The target is profilin from Brachionus.

Target sequence: MSWQGYVETLMATKSLTACGIFGHDGSVWATSQGFPMTAESIRQVVSSTLDSSKAASGVTVGNERYILVRGDPGVSVVLKKGQSGIVACRSAQCCIIALHDQTIKSEIALTHVGKIIDYLTKHGY

Starting nanobody, numbered sequentially along the chain: QVQLQESGGGLVQAGGSLRLSCAASGSISSDNVRTWYRQAPGKQREWVATMLSNGGTFYASSVEGRFTLSRDNAKNTVYLQMNSLKPEDTAVYYCNLKWGLASYWGQGTQVTVSS

Computed backbone of the complex, before any changes:
């Protein structure tokens, strides 16, 4: 399965409005169509999965600011804007970032992302 | 096996332009992702730009507006047009190809921008 194939699998859950896979340096490996984050915000979220203080001031996507609500150092972060959110989870080589709207809880989005991360981790990514 | 060949590097004055090519050969599906990285002496490798299989492009903030990706699918080649070059763009430029979970690297092409 290709990196773009993992993005398509995540979007097929109907739980996300956007997602992407990024290297720990912020490099883009795959995204859904119209992925809304800038290179700067991608790097901020990626680094926050290691050290959540990197997102302590919030993360801006377009004109919307998401506030850090949970961080598991070296693993994941959850950011929220009302009922919408950003979830991210890191593996040894990459990070998946996913956005969801008010119809889905962040825990559900993170569960879908976590399954892909677990698979990648098993295969050395 | 997939092999990558970068070309188009050279010496250019500040403000000038170069076009790099990343040609892929071998058995390869169209859903691959091409990424340009660069590395200056004594520095860590730096992400520059990515072309997704669907044609989407992303650029590091240091090069956005100056560098442009394009591709020729018939030749399995991705191009990096580098305009308004600055001395800080001096580096060896590497092409990376991701296909499935595999990752392939070229040998690099030197770009030197004189002031």
């Amino acid at each position: 399965m290709s990196w773009q194939g993992y993005v398509e699998t995540l979007m097929a859950t109907k739980s996300l409005t956007a997602c992407g896979i990024f290297g720990h340096d912020g490099s883009v490996w795959a995204t859904s169509q119209g992925f809304p984050m800038t290179a700067e915000s991608i790097r901020q979220v990626v680094s926050s999965t290691l050290d959540s203080s990197k997102a302590a001031s919030g993360v801006t996507v377009g004109n919307e600011r998401y506030i850090l609500v949970r961080g598991d150092p070296g693993v994941s972060v959850v950011l929220k804007k009302g009922q919408s959110g950003i979830v991210a989870c890191r593996s040894a080589q990459c990070c998946i970032i996913a956005l969801h709207d008010q119809t889905i809880k962040s825990e559900i989005a993170l569960t879908h992302v976590g399954k892909i991360i677990d698979y990648l981790t098993k295969h050395g990514y | 096996q997939v092999q990558l060949q970068e070309s188009g590097g050279g010496l250019v004055q500040a403000g000038g332009s170069l076009r790099l090519s990343c040609a892929a050969s071998g058995s390869i599906s169209s859903d691959n992702v091409r990424t340009w990285y660069r590395q200056a002496p004594g520095k860590q490798r730096e992400w520059v730009a990515t072309m997704l299989s669907n044609g989407g492009t992303f650029y590091a903030s240091s090069v956005e507006g100056r560098f442009t990706l394009s591709r020729d699918n018939a030749k399995n080649t991705v191009y990096l047009q580098m305009n308004s070059l600055k001395p800080e763009d001096t580096a060896v430029y590497y092409c990376n190809l991701k296909w499935g979970l595999a990752s392939y690297w070229g040998q690099g092409t030197q770009v030197t921008v004189s002031s």

All structures here are computed, and each mutation's effect is read from a prediction of the complex rather than measured.

## Design 1: G100N and L101I

Together, G100N and L101I in the binder's CDR3 are predicted to be beneficial, and this design becomes the parent sequence. G100 made a backbone hydrogen bond to target W3, whereas N100 only grazes M1, S2 and W3. I101 keeps leucine's hydrophobic contact with target W3 and Y125 but loses its backbone hydrogen bond to Y125. These losses do not explain the gain, and this design alone cannot assign it to either mutation.

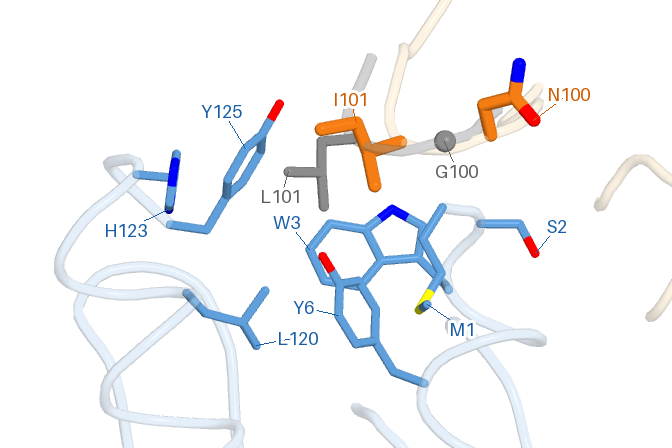
G100N and L101I near target M1, S2, W3 and Y125, with old side chains in gray, new ones in orange and target residues in blue. Throughout, dashed lines are the polar contacts of just the one model drawn; some don't hold up in repeat predictions, and the text doesn't count them.

## Design 2: F58L

F58L, in CDR2, is predicted to be strongly deleterious. The parent's F58 rests against target V28 and T31, but with leucine the binder cannot be placed reliably. Leucine is also hydrophobic, so the broad, flat face of the ring may be what this surface needs.

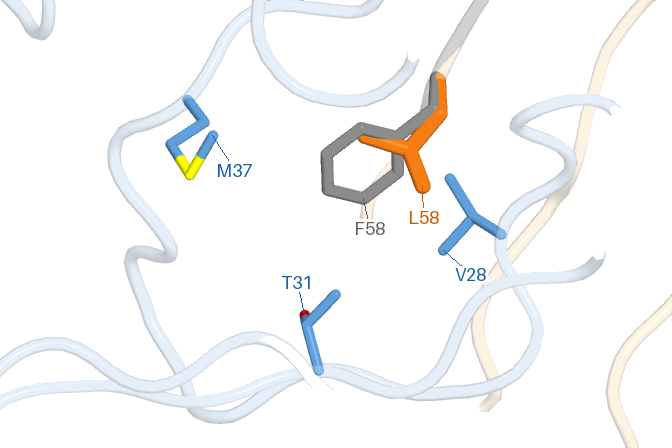
F58L laid onto the parent's pose, beside target V28, T31 and M37.

## Design 3: S103D

The CDR3 mutation S103D is predicted to be beneficial and is carried forward. Neither serine nor aspartate makes a persistent contact with profilin, although binder I101 now also lies against target S2. The acidic side chain may act indirectly, through the shape of the loop.

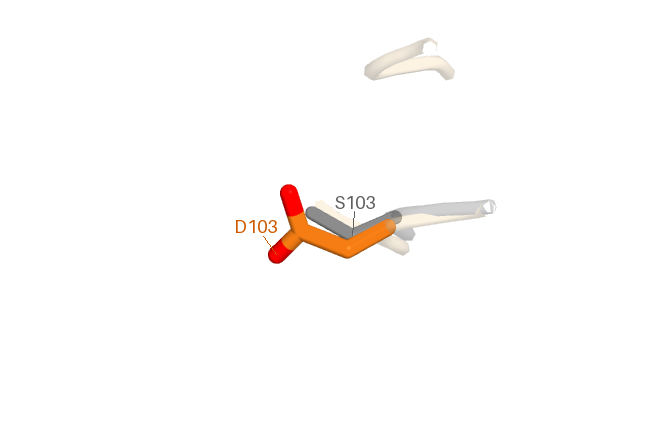
S103D, with no target residue close enough to be drawn.

## Design 4: T50P

For T50P in CDR2 the predicted effect is neutral, so the parent keeps threonine. T50 sits against target V28 and hydrogen-bonds to its backbone, while proline retains only the nonpolar contact. Elsewhere, binder D31 gains target S2, L52 gains V28, and W47 trades V28 for G26, while K98 loses W3 and I101 loses S2. The hydrogen bond seems dispensable, or these shifts make up for it.

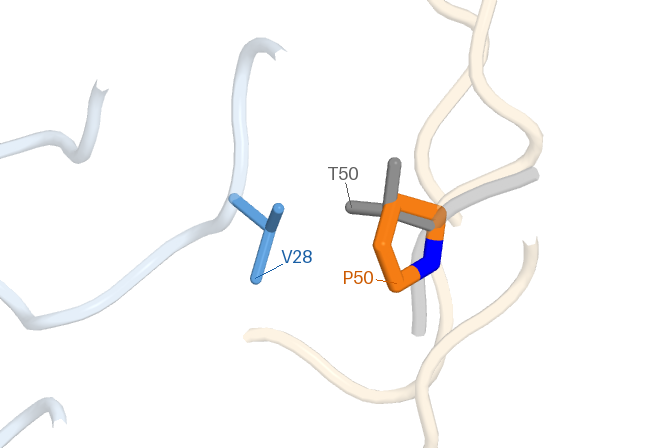
T50P next to target V28.

## Design 5: N100G and I101L

Restoring the original CDR3 residues with N100G and I101L is predicted to be deleterious, and the parent sequence stands. Like N100, G100 only brushes the target's N-terminus. L101 recovers the backbone hydrogen bond to target Y125 and stays against W3 and Y125, but lacks isoleucine's contact with S2. The result agrees with design 1, again without separating the two positions.

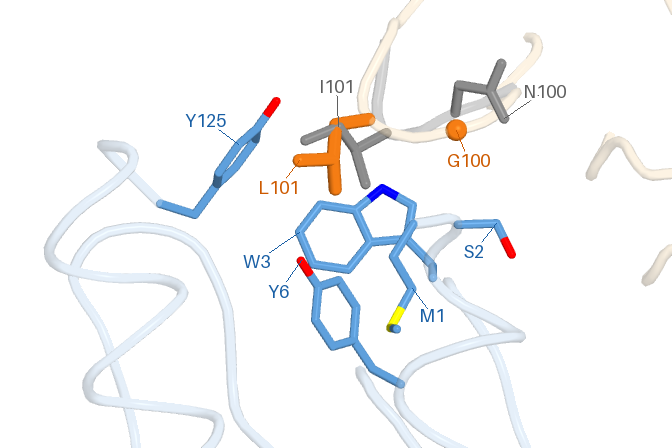
N100G and I101L near target M1, S2, W3, Y6 and Y125.

## Design 6: A102R

A102R in CDR3 is predicted to be beneficial and joins the parent sequence. Neither the alanine nor the arginine engages profilin consistently, so the contacts offer no explanation. Since the neighboring D103 helped with the opposite charge, a simple effect of net charge seems unlikely.

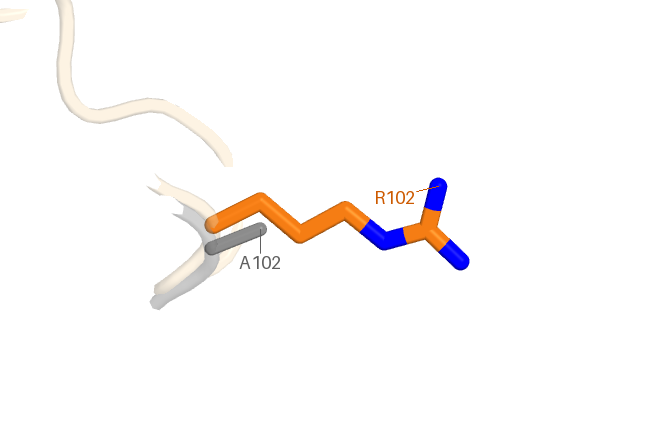
A102R, with no target residue near enough to be shown.

## Design 7: K98R

A strongly deleterious effect is predicted for K98R in CDR3, which is dropped. K98 lies against target W3 and W29, and with arginine the pose becomes uncertain. Both residues are positively charged, which suggests that shape matters: lysine's slender chain may fit along the tryptophan rings where a wide guanidinium group does not.

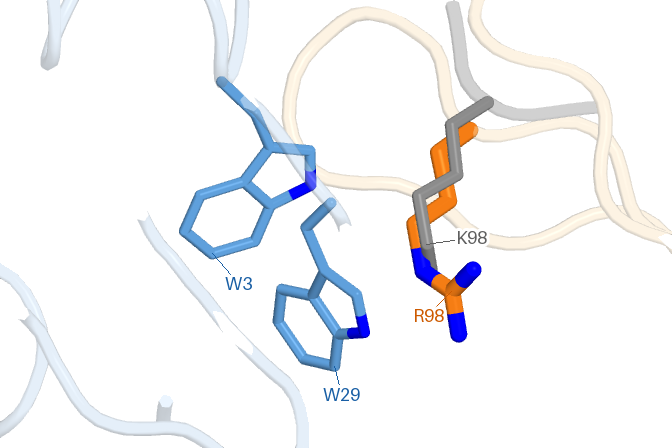
K98R beside target W3 and W29.

## Design 8: L52M

L52M, in CDR2, is predicted to be highly deleterious and is not kept. The parent's L52 contacts T31 on a target strand, but the methionine variant yields no dependable model of the complex. A longer, more flexible side chain may be a poor substitute for leucine's compact branch.

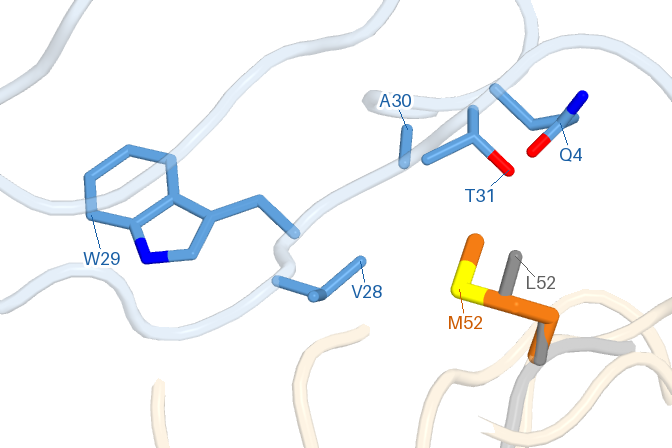
L52M near target Q4, V28, W29, A30 and T31.

## Design 9: I101L

On its own, I101L is predicted to be neutral, and isoleucine stays. L101 keeps the contacts with target S2, W3 and Y125, adds M1 and Y6, and forms the backbone hydrogen bond to Y125, all for no net gain. Either isomer appears to suit this aromatic patch. That points to position 100 as the likelier cause of the changes in designs 1 and 5, although the parent has since acquired R102.

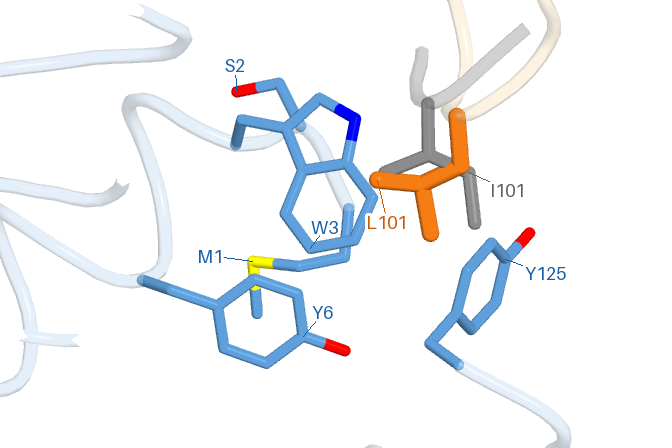
I101L among target M1, S2, W3, Y6 and Y125.

## Design 10: G56D and I101G

Combining G56D in CDR2 with I101G in CDR3 is predicted to be strongly deleterious, so neither is retained. G56 had no lasting contact, and D56 only skims target Q33 and G34. G101 makes a backbone hydrogen bond to target Y125 but has no side chain to cover S2, W3 and Y125, while binder L52 picks up target A30. Lost hydrophobic burial is a plausible cause, though D56 may contribute.

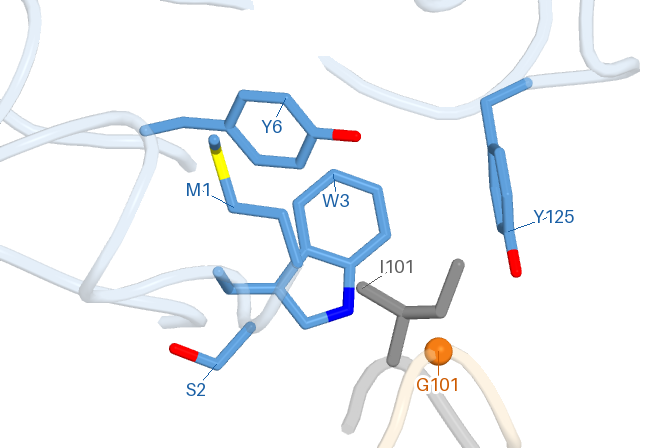
I101G near target M1, S2, W3, Y6 and Y125.

## Design 11: N100L

The prediction for N100L is strongly deleterious, leaving the parent unchanged. Both side chains make only glancing contact with target M1 and S2, so the contacts do not account for the drop. Asparagine may support the CDR3 conformation, or suit a partly exposed site, better than a hydrophobic residue of similar size.

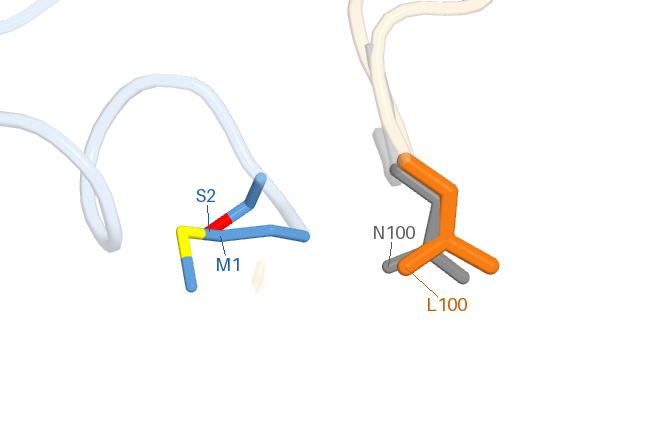
N100L beside target M1 and S2.

## Design 12: L52G

L52G is predicted to be severely deleterious and is discarded. Glycine removes the side chain that met target T31, and the binder's placement becomes unreliable. With methionine also disfavored, position 52 seems to need leucine's particular shape as well as some nonpolar bulk.

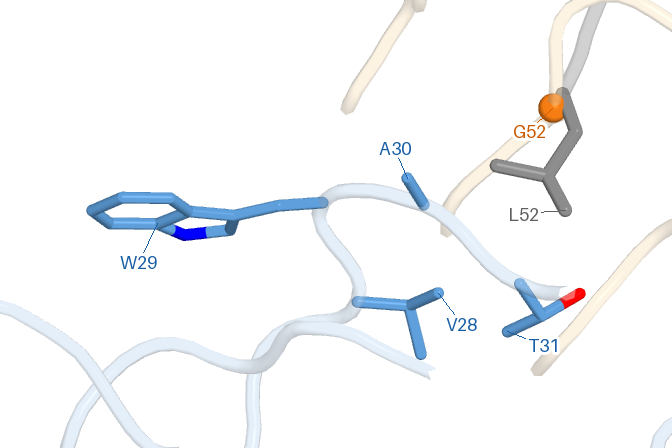
L52G laid onto the parent's pose, near target V28, W29, A30 and T31.

## Design 13: V33R and I101V

Paired, V33R in CDR1 and I101V in CDR3 are predicted to be strongly deleterious, and the parent keeps neither. Binder V33 lightly touches target W29, and I101 covers S2, W3 and Y125, but the variant has no trustworthy pose. Arginine could crowd the tryptophan, or valine could underfill the aromatic patch, and their effects cannot be separated.

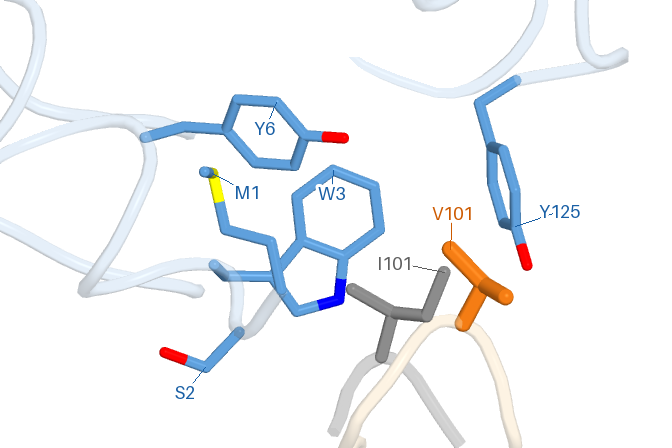
I101V laid onto the parent's pose, near target M1, S2, W3, Y6 and Y125.

## Design 14: I101W

I101W is predicted to be highly deleterious and is set aside. Tryptophan keeps target W3 and Y125, loses S2, reaches Y6, Y119 and L120, and makes the backbone hydrogen bond to Y125. Binder L52 also gains target A30. The wider contact does not help, perhaps because accommodating the large ring shifts the binder from the position that isoleucine or leucine allows.

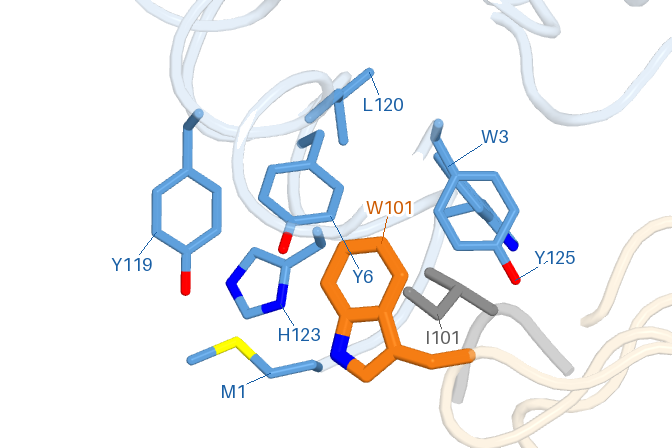
I101W, with the parent laid onto the new pose, among target M1, W3, Y6, Y119, L120, H123 and Y125.

## Design 15: T50F

With T50F, the predicted effect is strongly deleterious, so threonine remains. T50 contacts both the side chain and backbone of target V28, whereas the phenylalanine variant cannot be positioned with confidence. Proline gave up the hydrogen bond without penalty, making the ring's bulk the more likely problem.

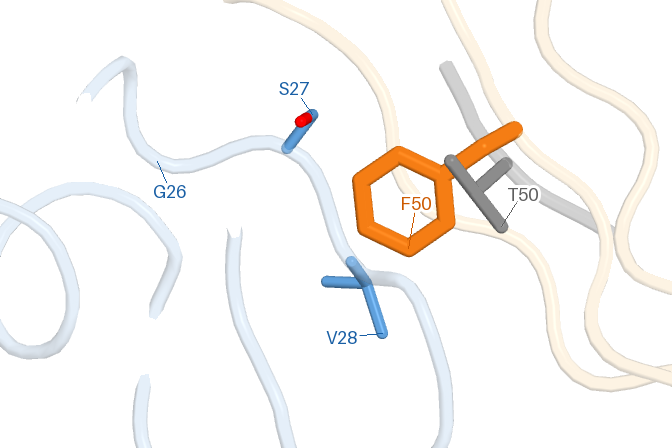
T50F near target G26, S27 and V28.

## Design 16: V33I

Though it adds just one carbon, V33I in CDR1 is predicted to be strongly deleterious, and it is not adopted. Where valine grazed target W29, isoleucine presses against W3, and binder I101 gains target M1. The contacts show no clear defect, but the larger residue may disturb the fit around W3, which binder K98 and I101 also touch.

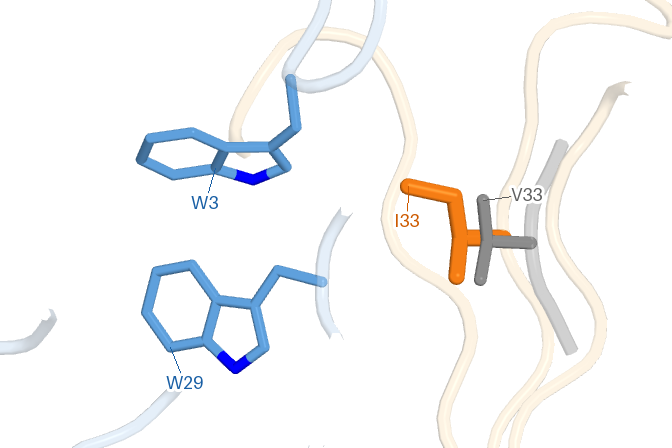
V33I beside target W3 and W29.

## Design 17: D31G and F58M

D31G in CDR1 with F58M in CDR2 is predicted to be severely deleterious, and the parent sequence is kept. Binder D31 only skims target S2, while F58 lies across V28, T31 and F35. The variant gives no reliable pose. Loss of the ring would fit the F58L result, but a cost from D31G cannot be excluded.

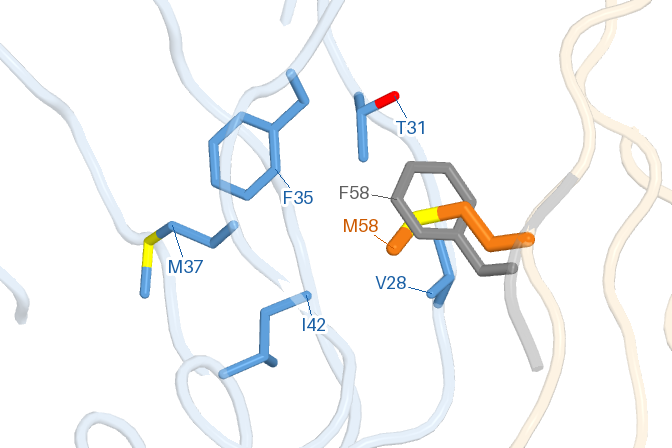
F58M near target V28, T31, F35, M37 and I42.

## Final design and what the target favors

The best sequence overall is design 6, which carries G100N, L101I, A102R and S103D. It is predicted to be a large improvement on the start, with a confidently modelled interface.

Final sequence: QVQLQESGGGLVQAGGSLRLSCAASGSISSDNVRTWYRQAPGKQREWVATMLSNGGTFYASSVEGRFTLSRDNAKNTVYLQMNSLKPEDTAVYYCNLKWNIRDYWGQGTQVTVSS

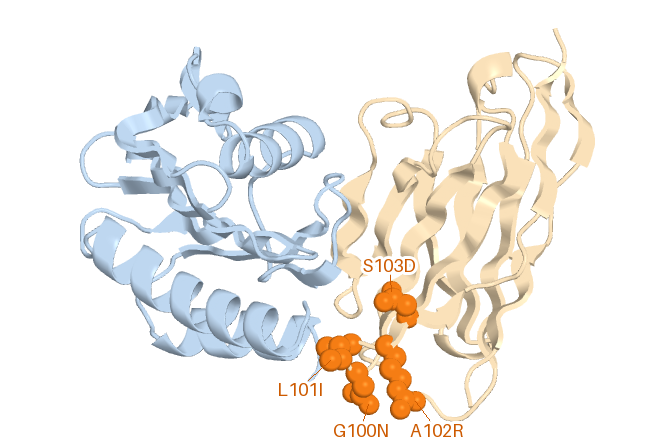
The whole final complex, with profilin in pale blue, the nanobody in pale orange and side chains that differ from the start as orange spheres.

The predictions favor a close fit at two patches of profilin. At target S27, V28, T31 and F35, the binder does best with a compact residue at 50 (threonine or proline), leucine at 52 and phenylalanine at 58. Its framework residues Y37 and W47 also meet target S27, with W47 extending to V28 and A39, but neither was varied.

At the aromatic patch of target W3, W29 and Y125, the predictions favor binder lysine at 98, a medium aliphatic side chain at 101 (isoleucine or leucine), and valine at 33. Around these, they favor N100, R102 and D103, despite little or no direct contact.

They disfavor added bulk at binder positions 33, 50 and 101, arginine at 98, leucine at 58 or 100, and methionine or glycine at 52. Even conservative substitutions can be costly here, and extra contacts or a backbone hydrogen bond to target Y125 do not by themselves improve predicted binding.